Nanobody design against a Flavobacterium DUF4878 domain-containing protein

This site on a DUF4878 domain-containing protein from Flavobacterium mixes greasy side chains with acids, amides and exposed backbone, spread over helix, strand and loop. A binder must cover the nonpolar parts without burying polar groups that have no partner. All structures and binding effects here are computed, not measured in a laboratory.

Target: MKKNYILILVFFILTLNSCSNSPQIKAESAVKDYLQENLNNPDSYCPISFSKVKTFSSGTNTSYSITHVYSLLNSDKDRVKMTVSFLLNTDFTLQEVELITINGDYGLM

Starting nanobody: QVQLQESGGGLVQPGGSLRLSCAASGRTSSANGMGWFRQAPGKGREFVASINWSGSRTDYTDSVKGRFTISRDNAKNTMYLQMNNLKPEDTATYYCARGPYSLFRYYEDLAGHWGQGTQVTVSS

This is the structural model for those sequences.
């Protein structure tokens, strides 16, 4: 029986489509591009992880939220770990950036 | 890369006024606020004021409230700081910055891109 080939083919097709056009990939790319352009010293930027993208819909508008963990050097040359939430518009342009933690400490606390 | 250029600094007598400008270049984003910081000789850089993209939210350090007003003109990609009733303790190099509004007051060295600075001297 060829059930195993059918299952493998379906899995292969799904992974290919997810890799090329997914909201996850577009959101991650938009965040990295934003940081490269807007950090004072982008050479110190080191990506660590991205959350799964969250999708929010209202009428015809779609928004995306993604949390990114990364590190960079502060002015004392110490490496700090940032956890930051990014809100994106339907076209994956940045709408808002909100600090969650620095080295595990909540911002604005 | 983002380029920030401050202007409008100078020498002024106590009680005088100055208006600083920060012209920004590079791609614009509604996610970016702008802010003013200052550094006196021998001291750390301190937060002065910040403004979000739309201008609907502003923040000021206590020592400048009522005397300084931050504003922005997004058509010109320029932020301003109107400084009135200047005091000798306002003497510093003033820097503009562009980045996430929520970072400026507490995490200014991580907030984003910085300008080169403009000198403000308040002296009789």
């Amino acid at each position: 029986m060829k059930k195993n080939y059918i299952l493998i083919l379906v899995f292969f097709i799904l992974t290919l489509n997810s890799c090329s056009n997914s909201p996850q990939i577009k959101a991650e790319s938009a965040v990295k591009d934003y940081l490269q352009e807007n950090l004072n010293n982008p050479d110190s930027y080191c990506p660590i992880s991205f959350s799964k993208v969250k999708t929010f819909s209202s009428g015809t508008n779609t928004s995306y939220s993604i949390t990114h963990v990364y590190s960079l050097l502060n002015s004392d040359k110490d490496r700090v770990k940032m956890t930051v939430s990014f809100l994106l518009n339907t076209d994956f342009t940045l709408q808002e950036v909100e600090l969650i933690t620095i080295n595990g400490d909540y911002g604005l606390m | 890369q983002v380029q920030l250029q401050e202007s409008g600094g100078g020498l002024v007598q106590p009680g005088g006024s100055l208006r600083l400008s920060c012209a920004a270049s590079g791609r614009t984003s509604s996610a970016n606020g702008m802010g003013w910081f200052r550094q006196a000789p021998g001291k750390g850089r301190e937060f002065v004021a910040s403004i979000n993209w739309s201008g609907s939210r502003t923040d000021y350090t206590d020592s400048v409230k009522g005397r300084f007003t931050i504003s922005r003109d997004n058509a010109k990609n320029t932020m301003y700081l109107q400084m009135n009733n200047l005091k000798p303790e306002d003497t510093a190099t003033y820097y503009c910055a562009r980045g996430p509004y929520s970072l400026f007051r507490y995490y200014e060295d991580l907030a984003g891109h910085w300008g080169q600075g403009t000198q403000v001297t308040v002296s009789s």

Numbering runs sequentially along each chain, with no antibody scheme. Changed residues always belong to the binder, and the partners they touch belong to the target. Each step modifies the reference, the best design so far, and is carried forward only if it scores above it.

Step 1. Asp109 in CDR3 lies against target Ser75 and hydrogen-bonds to it. What does D109R do? Result: Predicted binding is reduced, and the variant cannot be placed reliably. A long cation probably cannot reproduce the short carboxylate's bond to this loop.

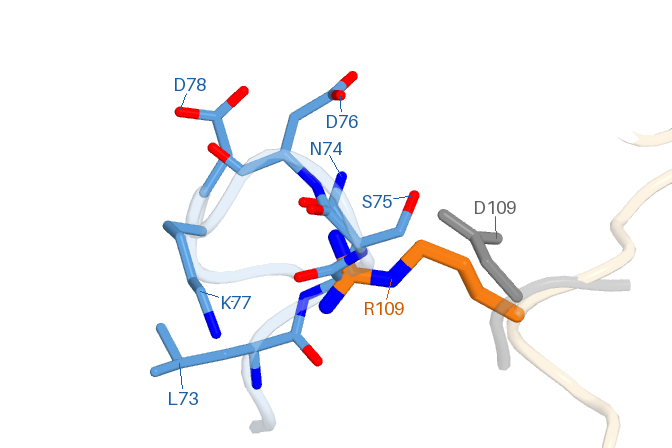
D109R overlaid on the reference pose near Ser75 and Asp76, with the old side chain gray, the new one orange and target residues blue. Dashes in these pictures mark polar contacts in a single prediction; the description keeps to bonds found in a majority of the models.

Step 2. Ala31 in CDR1 rests on target Tyr34 and Leu94, while Arg98 in CDR3 grazes Asn38. How does A31T/R98V fare? Result: It scores below the reference, with an uncertain pose. Threonine may crowd the alanine's space, but either change could be responsible.

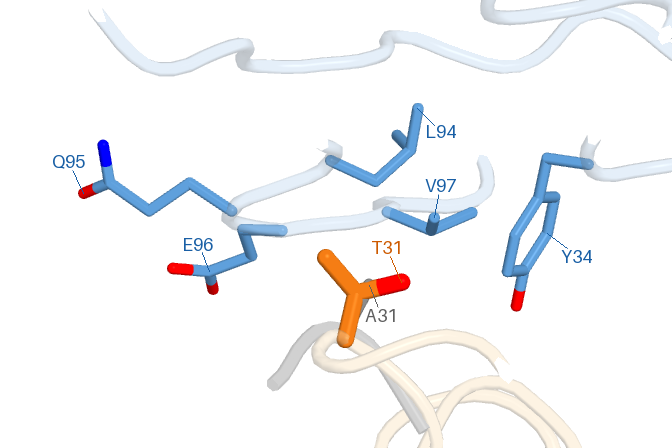
A31T overlaid on the reference pose near target Tyr34 and Leu94.

Step 3. In CDR3, Leu103 contacts target Leu99, Tyr106 contacts Leu108, and Tyr107 covers Leu99, Ile102 and Gly107. What follows from L103W/Y106K/Y107R? Result: The trio is predicted to destabilize the complex, and no dependable pose emerges. Two new charges and a bulky ring may suit this nonpolar patch poorly.

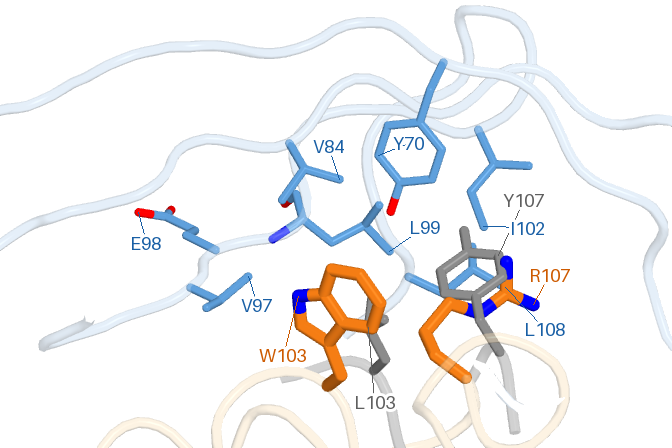
L103W and Y107R near target Leu99, Ile102 and Leu108.

Step 4. Ser29 in CDR1 brushes target Tyr34 and Leu94, and Tyr107 spans Leu99, Ile102 and Gly107. What about S29N/Y107V? Result: It is inferior by the score, and its placement is unresolved. Valine keeps nonpolar character but may lack the ring's reach, although Asn29 could also contribute.

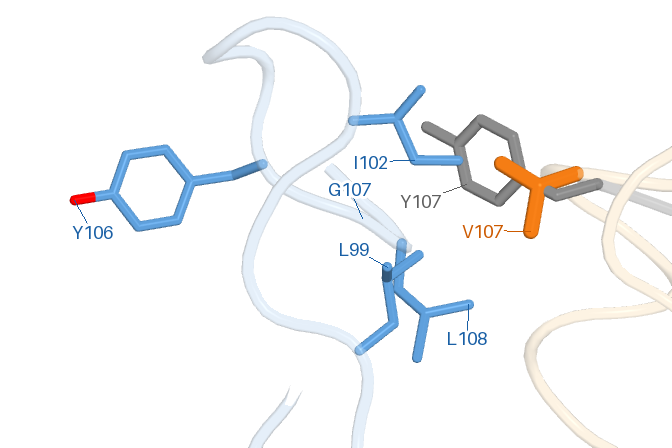
Y107V overlaid on the reference pose near target Leu99, Ile102 and Gly107.

Step 5. Ser30 hydrogen-bonds to the backbone of target Leu94 and Gln95, Leu103 meets Leu99, and Gly112 in CDR3 skims Asn38, Leu39 and Asn40. How does S30P/L103I/G112D compare? Result: It is expected to reduce affinity, with no trustworthy pose. Proline cannot donate serine's hydrogen bonds, which is one possible cause among three changes.

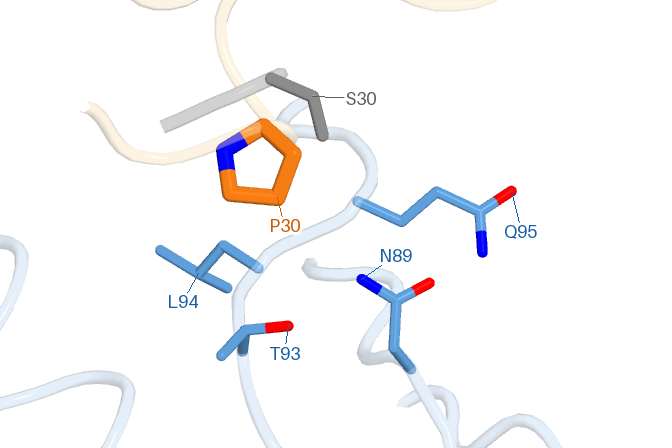
S30P near target Leu94 and Gln95.

Step 6. In CDR3, Pro100 sits on target Val97, Ser102 lightly touches Val97, Glu98, Leu99 and Leu108, and Tyr107 covers Leu99, Ile102 and Gly107. What does P100K/S102Q/Y107R bring? Result: Predicted binding falls and the pose is doubtful. Long polar side chains probably match this largely greasy surface poorly.

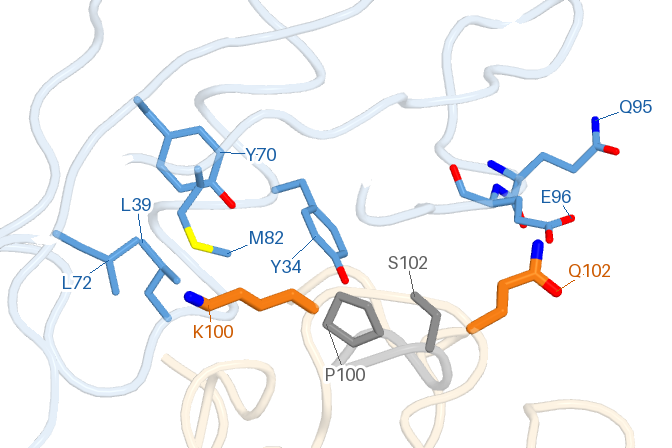
S102Q and P100K overlaid on the reference pose near target Tyr34, Leu39, Tyr70 and Met82.

Step 7. In CDR1, Gly26 has no steady partner and Asn32 hydrogen-bonds to target Tyr34 and Asn38; in CDR3, Tyr106 leans on Leu108. Where does G26K/N32L/Y106D land? Result: It scores below the reference and docks ambiguously. Leucine cannot make the amide's bonds, though that loss is not tested alone.

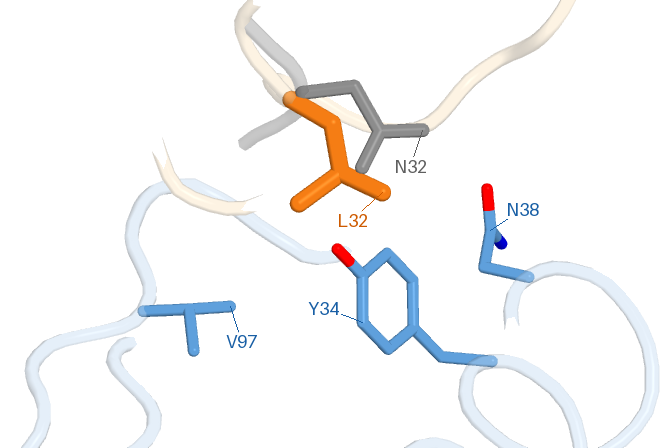
N32L overlaid on the reference pose near target Tyr34 and Asn38.

Step 8. Ser102 skims the target around Leu99, Leu103 rests on Leu99, and Leu110 in CDR3 nestles among Leu72, Asn74, Val80, Met82 and Ile102. What is the effect of S102R/L103M/L110T? Result: The set is predicted to destabilize the complex, leaving no reliable pose. Threonine may underfill the leucine's hydrophobic seat, and arginine may crowd position 102.

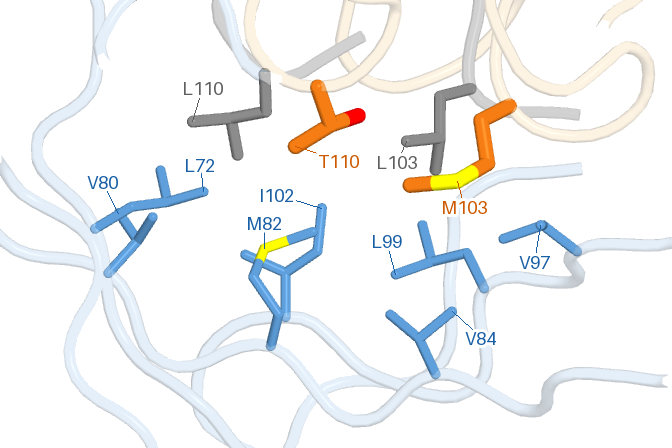
L110T and L103M near target Leu72, Val80, Met82 and Leu99.

Step 9. Gly112 makes only glancing contact with target Asn38, Leu39 and Asn40. What does G112Q do alone? Result: Predicted binding is reduced, and the pose is uncertain. The loop may need glycine's small size or backbone freedom.

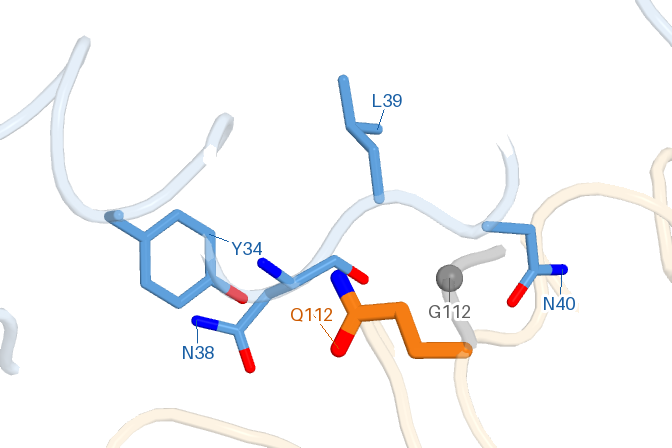
G112Q near target Asn38, Leu39 and Asn40.

Step 10. Ser102 just reaches target Val97, Glu98, Leu99 and Leu108. How does S102D fare? Result: It is inferior by the score, without a settled pose. Repulsion from Glu98 is possible, but crowding would also fit the glutamine and arginine variants.

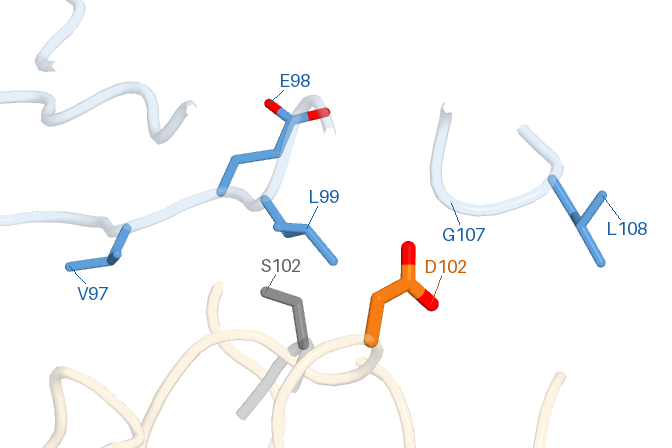
S102D near target Val97, Glu98 and Leu99.

Step 11. Arg27 in CDR1 lies against target Glu37, and Gly112 brushes Asn38, Leu39 and Asn40. What comes of R27A/G112H? Result: The pair is expected to reduce affinity, and its position is unclear. It removes a positive charge beside an acid and again adds bulk at 112; either could matter.

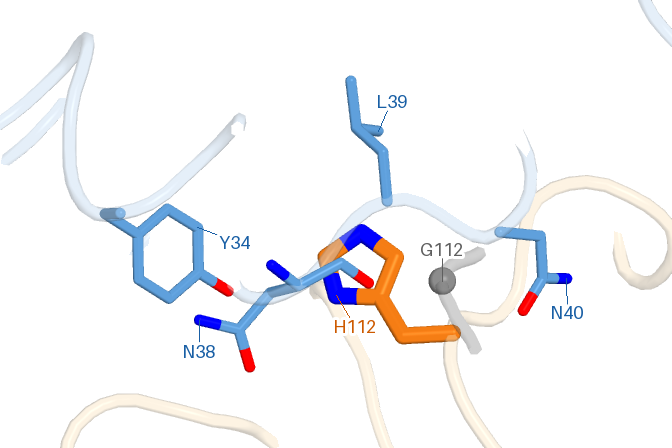
G112H near target Asn38, Leu39 and Asn40.

Step 12. Trp53 in CDR2 has no steady partner, and Ser102 grazes target Val97, Glu98, Leu99 and Leu108. What does W53G/S102G do? Result: Predicted binding is greatly improved, and this becomes the reference. The pose shifts: Gly102 forms a backbone-to-backbone hydrogen bond with target Val97, and Gly53 brushes Glu96. Binder Asn52 bonds to Glu96 and Pro100 to Tyr34, while Pro100 and Leu103 lose their packing against Val97 and Leu99. Removing side chains plausibly lets the loops approach the strand, but the credit cannot be divided.

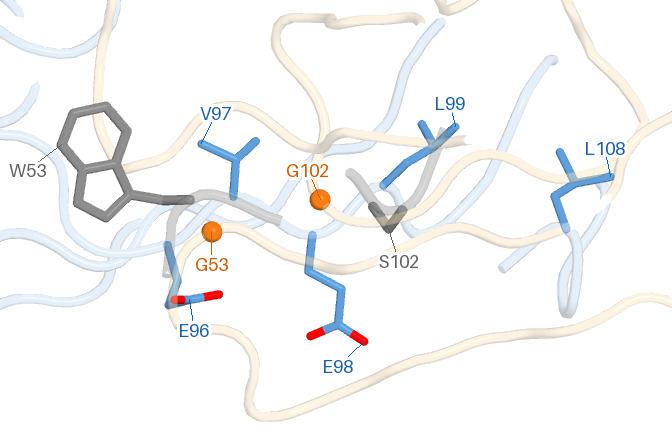
S102G and W53G near target Glu96, Val97 and Glu98.

Step 13. In CDR3, Arg98 and Glu108 now lack steady partners, while Tyr101 hydrogen-bonds to target Tyr70 and contacts Met82, Val84 and Leu99. How does R98S/Y101F/E108A compare? Result: It scores above the reference and replaces it. Phe101 rests on target Leu39 and Met82, while Ser98 and Ala108 make no steady contact. Binder Gly53 gains a backbone bond to Glu96, and Gly102 loses its bond to Val97. Phenylalanine may suit these greasy neighbours, though the other changes could help by reshaping the loop.

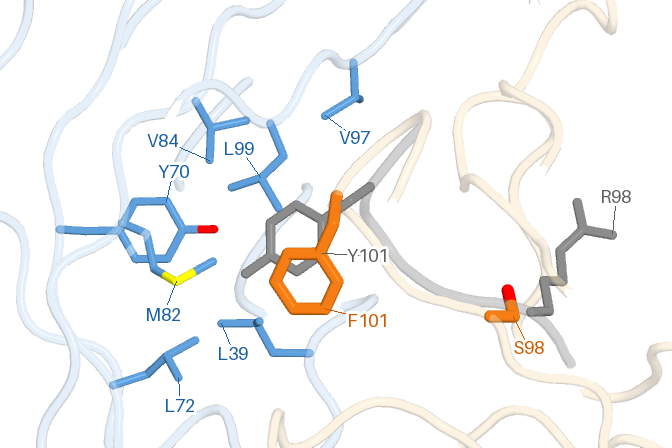
Y101F and R98S near target Leu39, Tyr70 and Met82.

Step 14. Leu103 skims target Leu99, Leu110 contacts Met82 and Ile102, and the Gly112 backbone bonds to Asn40. What follows from L103H/L110Y/G112K? Result: The trio is predicted to destabilize the complex substantially. In a shifted pose, His103 meets target Leu108, Tyr110 keeps the leucine's partners, and Lys112 bonds to the backbone of Glu37 and Leu39. Binder Pro100 leaves Leu35 and Leu39, suggesting that the added bulk displaces CDR3.

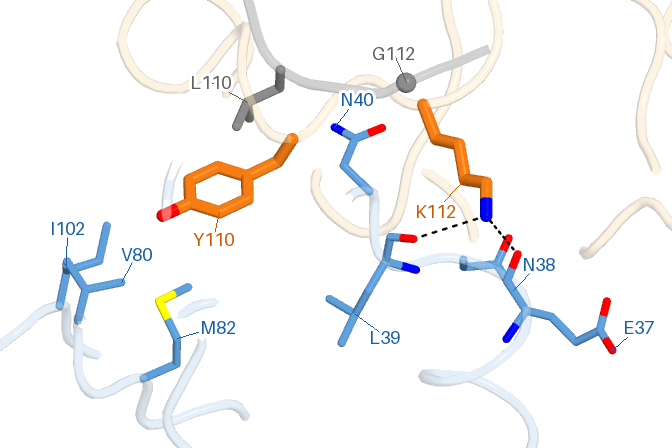
L110Y and G112K near target Asn38, Asn40, Met82 and Ile102, with the reference binder overlaid on the new pose.

Step 15. Asn32 hydrogen-bonds to target Tyr34 and Asn38, and Tyr106 now has no steady partner. What about N32Q/Y106G? Result: It scores far below the reference. Gln32 keeps the Asn38 bond but merely rests against Tyr34, and Gly106 makes no steady contact. The longer amide may fit less well, or glycine may loosen CDR3.

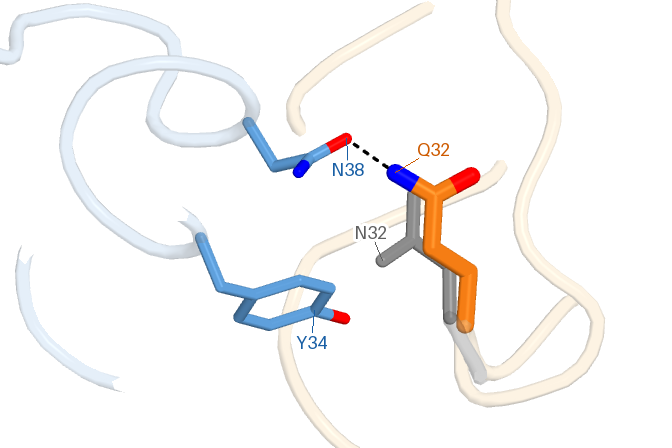
N32Q near target Tyr34 and Asn38.

Step 16. Ala111 in CDR3 lightly touches target Asn40, Asn41 and Leu73. What does A111V do? Result: It is expected to reduce affinity sharply. Val111 only brushes Asn40, and binder Phe101 loses contact with Leu39. The contacts hardly explain so large a drop; branching may strain the loop.

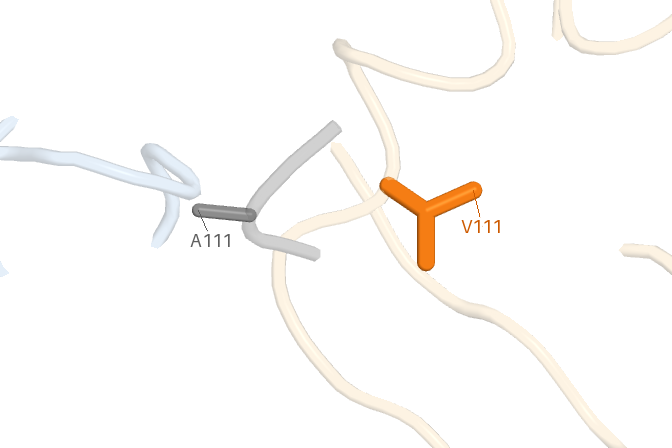
A111V with the reference binder overlaid on the new pose and no target residue near enough to draw.

Step 17. Phe104 in CDR3 has no steady target contact. How does F104L fare? Result: It is superior by the score and becomes the reference. Leu104 also lacks a partner, but the pose shifts. Binder Ala31 leaves Tyr34 for Gln95 and Glu96 and bonds backbone to backbone with Val97, while Pro100 leaves Tyr34 and Leu35. The benefit is probably indirect, through loop shape.

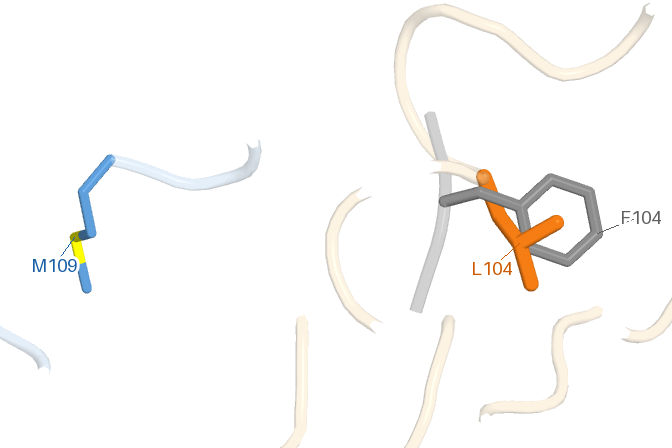
F104L near target Met109.

Step 18. Ser54 in CDR2 hydrogen-bonds to target Glu96 through both backbone and side chain. What is the effect of S54A? Result: Predicted binding is essentially unchanged, so the reference keeps serine. Ala54 retains the backbone bond, suggesting that the hydroxyl adds little.

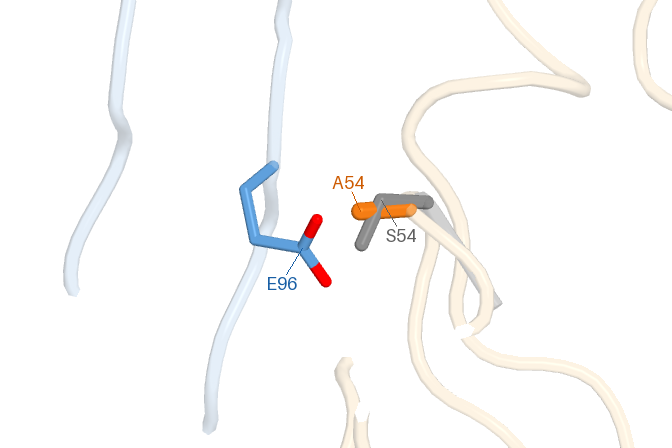
S54A near target Glu96.

The best design comes from step 17 and carries W53G/R98S/Y101F/S102G/F104L/E108A. It scores far above the start, and its interface is modelled with confidence.

Final nanobody: QVQLQESGGGLVQPGGSLRLSCAASGRTSSANGMGWFRQAPGKGREFVASINGSGSRTDYTDSVKGRFTISRDNAKNTMYLQMNNLKPEDTATYYCASGPFGLLRYYADLAGHWGQGTQVTVSS

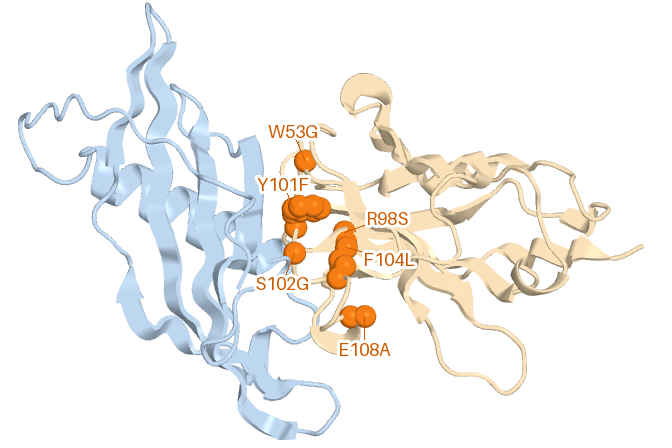
The final complex, with the target pale blue, the binder pale orange and side chains that differ from the start as orange spheres.

What does this target want from a binder? The predictions favor close backbone contact with its strand from Glu96 to Leu99. Binder Ala31 pairs with Val97, and Phe101 with Val97 and Leu99. The backbones of binder Gly53 and Ser54 bond to Glu96, and Arg57 forms a salt bridge with Glu98.

Nonpolar side chains are favored over the greasy surface. Binder Pro100 covers Val84, Val97 and Leu99, Phe101 reaches Leu108, Leu103 meets Met82 and Leu99, Tyr107 covers Ile102, and Leu110 sits against Leu72 and Val80. At the edges, short polar groups fit, with binder Asn32 bonding to Tyr34 and Asn38, and Asp109 to Ser75.

The predictions also favor keeping binder positions small, with glycine at 53, 102 and 112 and alanine at 111, and they prefer leucine to phenylalanine at 104. They disfavor arginine at 109, aspartate at 102, valine at 111 and glutamine at 112, each tested alone. Charges over the nonpolar patch and replacements for Asn32 or Leu110 also look best avoided, though that evidence comes only from combined changes.